Designing a minibinder against a Cyanobium DUF1818 protein

How can a small protein cover exposed hydrophobic side chains while accommodating the charges around them? That is the problem at this site on a DUF1818 family protein from unclassified Cyanobium, where a helix, a loop and a strand present leucines amid glutamates and arginines.

Target sequence: MEVHEGPGWRLCLDPGRGSFPVLLGGEGWAVELQADEARALAEGCCRLADELAELADRLMPEEEVSLELERGSLWLELEGRPQAWRLRFVLTPGAAARGVEAGWSEVASQSVVAALRQGLAFRADRAWP

Starting binder, 63 residues: DRIRVRFTFPPENAPRLFAFLERLLARLERTDREGYRQLSAVYERVRERAARGEPATVTFWID

The two are predicted to dock like this:
Amino acid sequence: MEVHEGPGWRLCLDPGRGSFPVLLGGEGWAVELQADEARALAEGCCRLADELAELADRLMPEEEVSLELERGSLWLELEGRPQAWRLRFVLTPGAAARGVEAGWSEVASQSVVAALRQGLAFRADRAWP
Amino acid sequence: DRIRVRFTFPPENAPRLFAFLERLLARLERTDREGYRQLSAVYERVRERAARGEPATVTFWID
Repeated sequence: MEVHEGPGWRLCLDPGRGSFPVLLGGEGWAVELQADEARALAEGCCRLADELAELADRLMPEEEVSLELERGSLWLELEGRPQAWRLRFVLTPGAAARGVEAGWSEVASQSVVAALRQGLAFRADRAWP
Repeated sequence: DRIRVRFTFPPENAPRLFAFLERLLARLERTDREGYRQLSAVYERVRERAARGEPATVTFWID
């Protein structure tokens, strides 16, 4: 079991937990995710953060930007300014899963992306939970 | 994965918005001819709004 956490966020990776190996949390919320849901969310969050980084040196600090990605049952948005942005997502229910709408503060969002990026890099050497 | 990018510039930032869009257009002209054409139309609309002293919102897609 692997736990990453800080103010306003938590990511717990537990491959031995069965169908829901990932716990993801924010301010006042937590959700257990299936492995494929967690992978999609991690890849999407990192992709949006990478695209923002590509844009950031071309934006003034006060300029607002929104990046939005849809991937299967997942909708992701990164919104804010180059140095201060938030992530939020909607995961629509499948036949066996419940839907989720959640997000993180500006500070938590950057920490969550860092944690997800490490999780993806580590899991590239073995199966993502 | 298709990402929708949206940003808004206040009217006093219009010169930087134009500089940003021109750099993006130059990149797209070399790499994505259809994207270049679409963003050129957006650029013209943004110029018209800036000439009227209005905030400009730009929306485009990247793959």

All structures and outcomes here are model predictions, not experimental results. Initially, the binder's first strand pairs with the target's backbone at S66 and E68, while its first helix meets the target's helix and loop. Each variant mutates the working design, the best binder so far, and is compared with it. Residues belong to the binder unless assigned to the target.

1. Does I3L+R6K improve binding? No, a regression is predicted. I3 sits against target R47, L48, E51, L67 and L69, and R6 shares a backbone hydrogen bond with target S66. Both strand mutations are conservative, yet the variant cannot be placed reliably. Side-chain shape may matter, though neither mutation can be singled out.

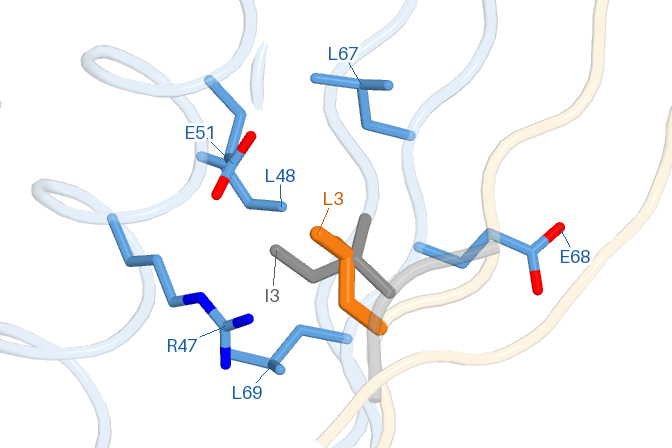
I3L near target L48, L67 and L69, with the old side chain gray, the new one orange and target residues blue. Dashes in these pictures mark polar contacts in a single prediction; the text counts only contacts that most of the models share.

2. What does R4Q+F20V+I62E do to target engagement? It is predicted to weaken, with no dependable binding geometry. R4 forms a salt bridge with target E68, helix residue F20 covers target L55 and R58, and second-strand I62 touches target E51. Removing a charge pair, shrinking a contact and bringing acids together could each contribute.

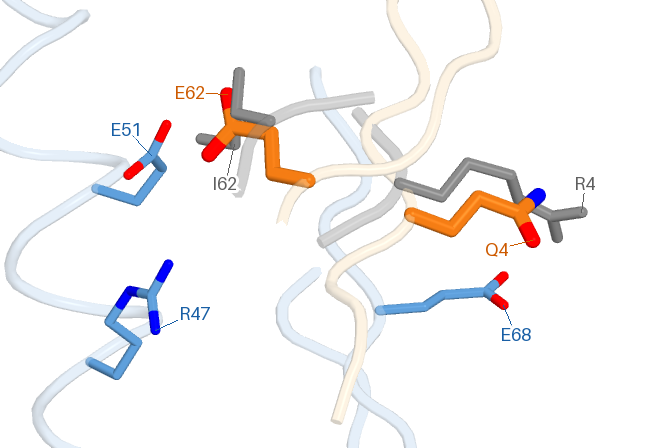
R4Q and I62E with target R47, E51 and E68.

3. Is D1I+F9Y going to bind worse? Yes, worse in the prediction. Isoleucine cannot keep terminal D1's salt bridge to target R71, and tyrosine adds a hydroxyl where strand residue F9 meets target E63. The variant's placement is too uncertain to show which matters.

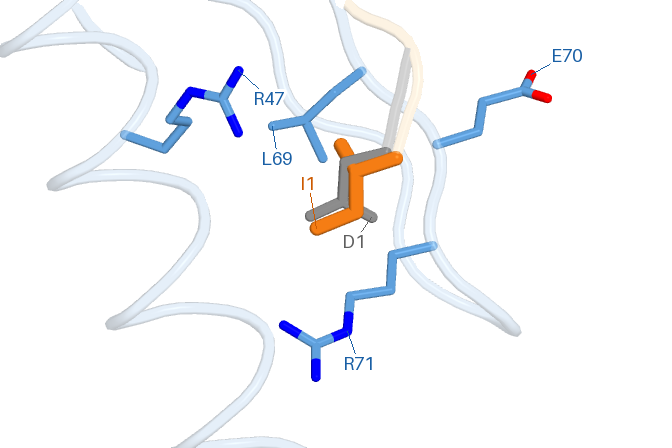
D1I with target R47, L69 and R71.

4. Does P10L+F20Y represent an improvement? Yes, a predicted one, and it becomes the working design. Loop residue P10 has no lasting contact, whereas L10 rests against target E62 and E63 and hydrogen-bonds to the latter through its backbone. Replacing proline frees a backbone NH, which may explain this. Y20 keeps F20's contacts with target L55 and R58, so its share is unclear.

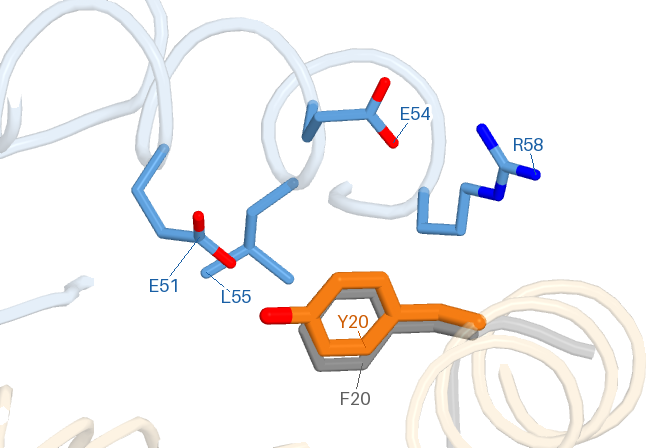
F20Y with target L55 and R58, the old binder overlaid on the new pose.

5. What follows for engagement from E12V+Y20R? The model expects it to weaken. Helix position 12 makes no sustained contact either way, but R20 only grazes target L55 and R58, which tyrosine covers. A flexible cation probably suits this leucine and arginine pair less than a ring does.

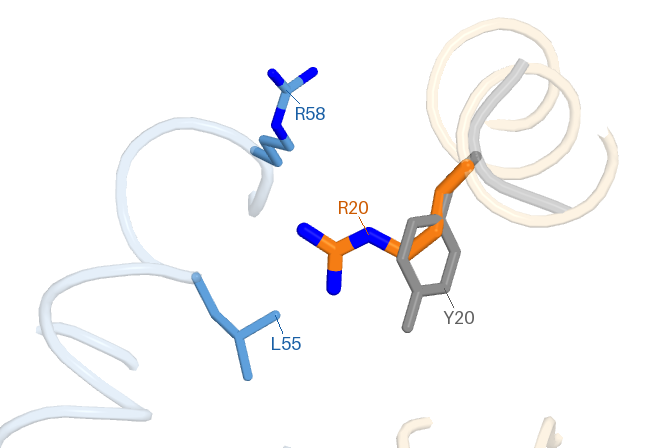
Y20R with target L55 and R58, the old binder overlaid on the new pose.

6. Will F7L+A19G bind worse? No, it is predicted to bind better, and both mutations are kept. L7 retains target V65 but gives up F7's contacts with target L55 and L59, while neighboring T8 gains a backbone hydrogen bond with target E64. The smaller side chain may let the strands pair further, although an indirect effect from helix position 19, outside the interface, remains possible.

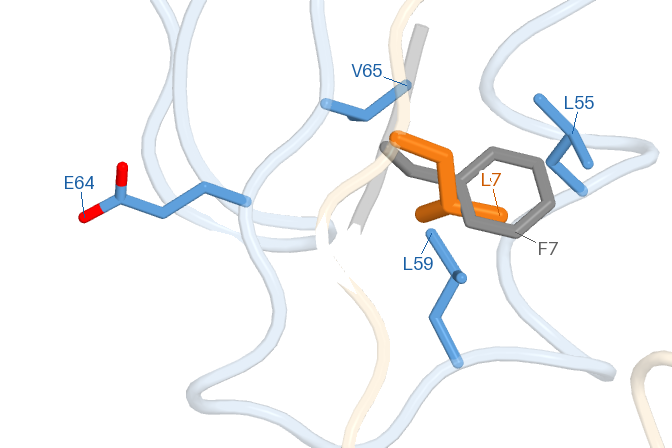
F7L with target L55, L59, E64 and V65.

7. Is D1F+L7R an improvement? No, a large regression is predicted. F1 touches more of the target but loses the salt bridge to its R71. R7 pairs with target E63, while T8 and L10 lose their backbone hydrogen bonds. The new side-chain contacts apparently cannot repay these losses.

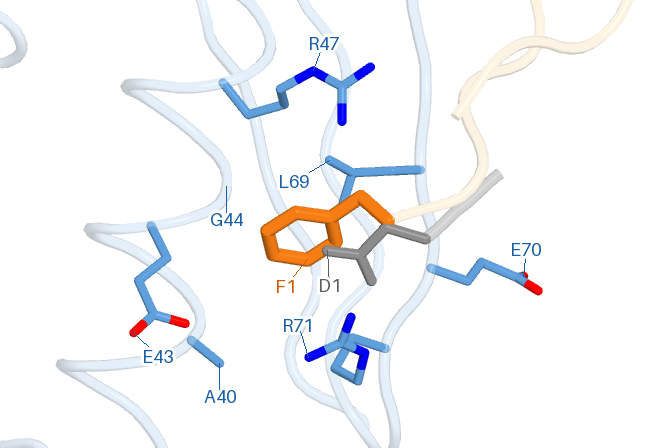
D1F with target E43, G44, R47, L69 and R71.

8. How does R4K+D63N affect engagement? Essentially no change is predicted, so the working design stands. K4 loses the salt bridge to target E68 but keeps the backbone pairing, and terminal N63 preserves a backbone hydrogen bond to target R47. The backbone may matter more than charge at these positions.

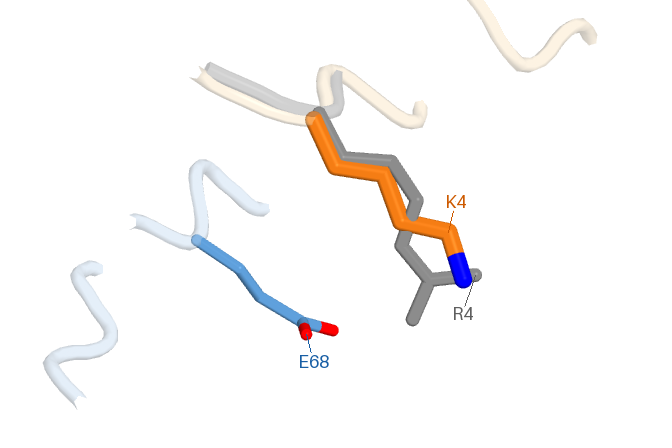
R4K with target E68.

9. Is I3S+N13D going to bind worse? Yes, far worse by prediction, with no trustworthy pose. Serine offers little to the target leucines around I3. Helix residue N13 hydrogen-bonds to target E63 and the backbone of target R58, and aspartate replaces its donor amide with a negative charge. Either change could be costly.

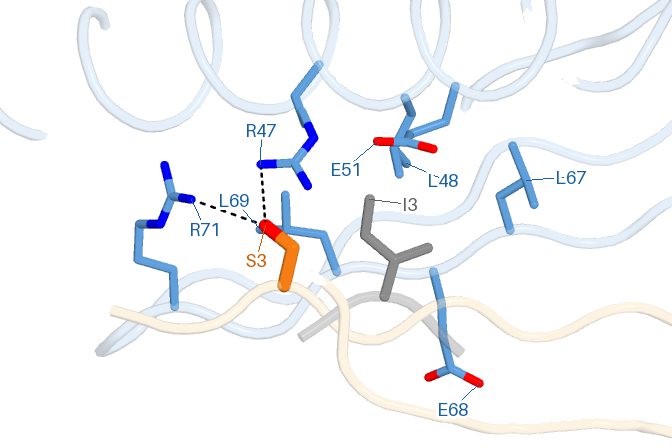
I3S with target L48, L67 and L69.

10. Does L10R+N13H+R16W improve binding? No, the computed result is a regression. R10 forms a salt bridge with target E62 but loses L10's packing and backbone bond. In the helix, H13 still bonds to target E63, but positions 13 and 16 lose their hydrogen bonds to the target backbone at R58 and D57, respectively. W16's broader packing seems insufficient compensation.

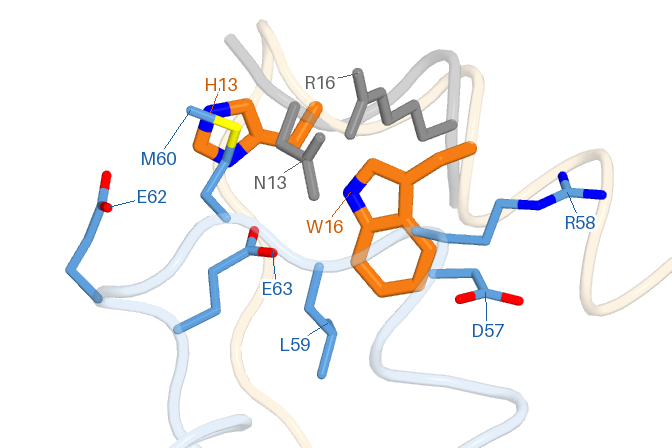
N13H and R16W with target D57, R58, M60 and E63.

11. What is the consequence of D1N+I3R+R6L? Much weaker engagement is predicted, and no reliable complex emerges. N1 lacks the charge that pairs with target R71, while R3 would bring a charge among the target's leucines. Position 6 bonds through its backbone, making that mutation harder to interpret.

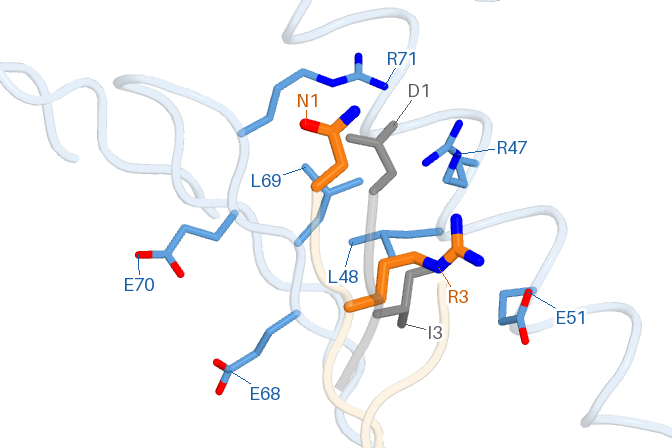
I3R and D1N with target R47, L48, L69 and R71.

12. Will R2Y+R16D+D63Y bind worse? Yes, according to the model. Loop position 2 stays marginal, but D16 loses the hydrogen bond to the backbone of target D57, perhaps because aspartate is short and cannot donate one. Y63 also loses its position's backbone bond to target R47.

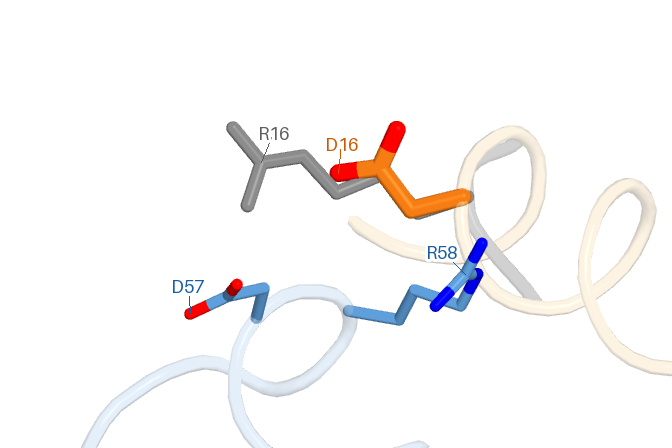
R16D with target D57 and R58.

13. Does R4M+F9K represent an improvement? No, predicted binding is neither better nor worse, and neither mutation is kept. M4 preserves strand pairing but loses the salt bridge to target E68, while K9 gains one with target E63. The effects may cancel, or both may be small.

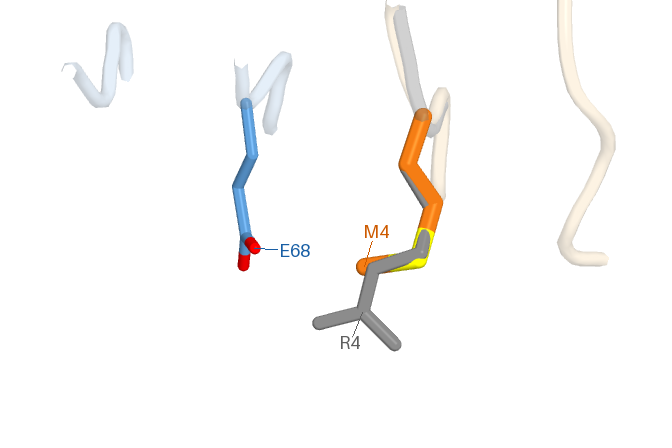
R4M with target E68.

14. What happens to engagement with L10K+Y20G+R23M? It is expected to weaken. K10 loses hold of the target loop, G20 has no side chain to cover target L55 and R58, and helix residue M23 cannot keep R23's salt bridge to target E54. Any of these losses could contribute.

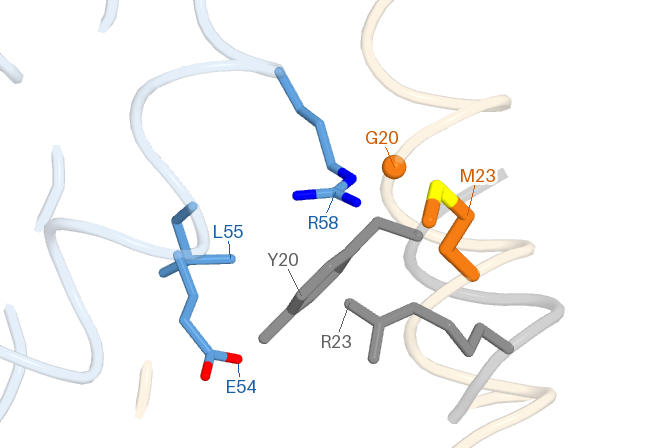
Y20G and R23M with target E54, L55 and R58.

15. Is I3P+R4D+R23W going to bind worse? Yes, the prediction is far worse, without a credible pose. Proline tends to disrupt strands, D4 would face the like charge of target E68, and W23 cannot form a salt bridge with target E54. These explanations rest on chemistry, since the new contacts are unknown.

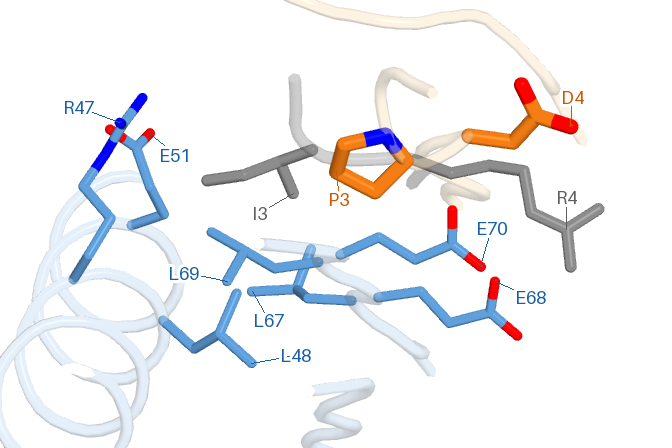
I3P and R4D with target L67, E68 and L69, the variant overlaid on the earlier design's pose.

16. Does D1E+L17I improve binding? Yes, a large improvement is predicted, and this becomes the working design. E1 forms salt bridges with target R47 and R71, where D1 reaches only the latter, plausibly because glutamate is longer. Helix residue I17 just brushes target R58 and L59, but may adjust the fit, as L10 and E12 now meet target M60. The credit cannot be divided.

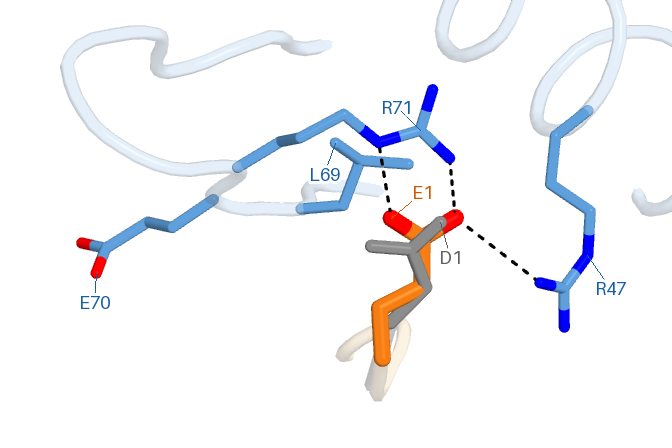
D1E with target R47, L69 and R71.

17. What does R2L+N13E mean for engagement? It is predicted to be much weaker. Position 2 remains peripheral, whereas E13 loses N13's hydrogen bonds and puts a negative charge beside target E63. L10 also loses its backbone bond to that residue, suggesting that repulsion unsettles the fit against the loop.

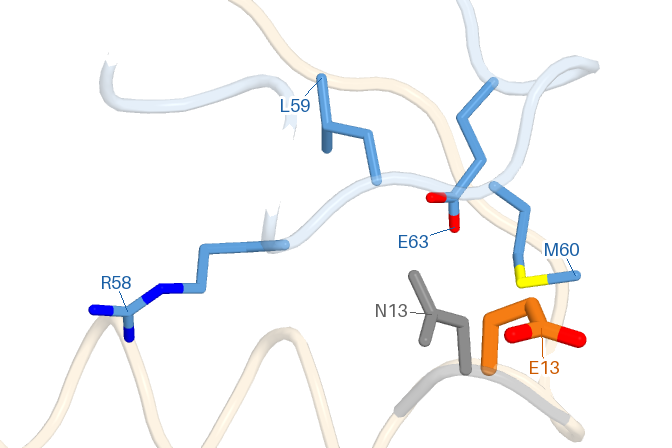
N13E with target R58, M60 and E63.

18. Will R4K+L24K+D63N bind worse? No, better binding is predicted, and all three mutations are kept. Helix residue L24 has no regular target contact, but K24 forms salt bridges with target E51 and E54, and Y20 gains a hydrogen bond to target E51. K4 gives up the salt bridge to target E68, while N63's backbone bonds to target R47, which E1 releases. Since R4K+D63N is neutral on an earlier working design, L24K is the likeliest cause.

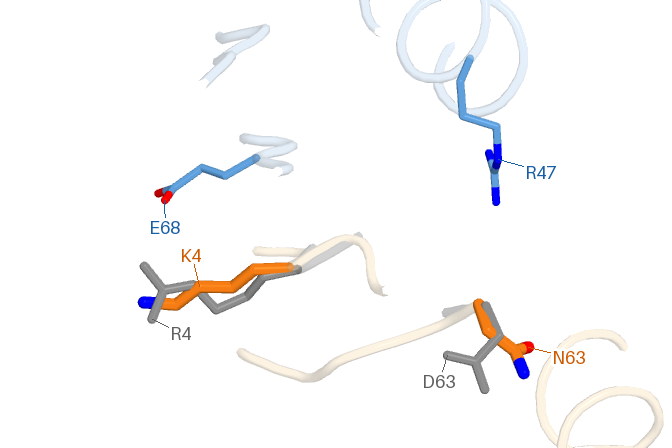
R4K and D63N with target R47 and E68.

The best design overall carries D1E+R4K+F7L+P10L+L17I+A19G+F20Y+L24K+D63N. It is predicted to bind far better than the start, with a confidently modelled interface.

Final sequence: ERIKVRLTFLPENAPRIFGYLERKLARLERTDREGYRQLSAVYERVRERAARGEPATVTFWIN

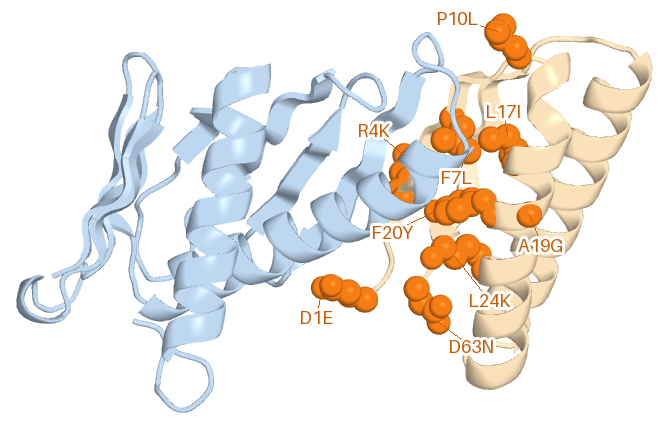
The final complex, with the target pale blue, the binder pale orange and side chains that differ from the start as orange spheres.

So what does this target want? The predictions favor a strand whose positions 4, 6 and 8 pair with the backbone of target E68, S66 and E64, with hydrophobic I3, V5 and L7 against the target's leucines and valine. Position 4 accepts arginine, lysine or methionine. At the target loop, they favor leucine at 10 and a neutral hydrogen-bond donor, asparagine, at 13. Along the target helix, they favor an aromatic ring at 20 and positive charges at 23 and 24 near target E51 and E54. An acid at position 1 suits target R71.

The predictions argue against acids at 13, arginine at 7, losing the ring at 20 and replacing I3, though each of these changes is tested only alongside others. They also caution against gaining side-chain contacts at the expense of backbone hydrogen bonds.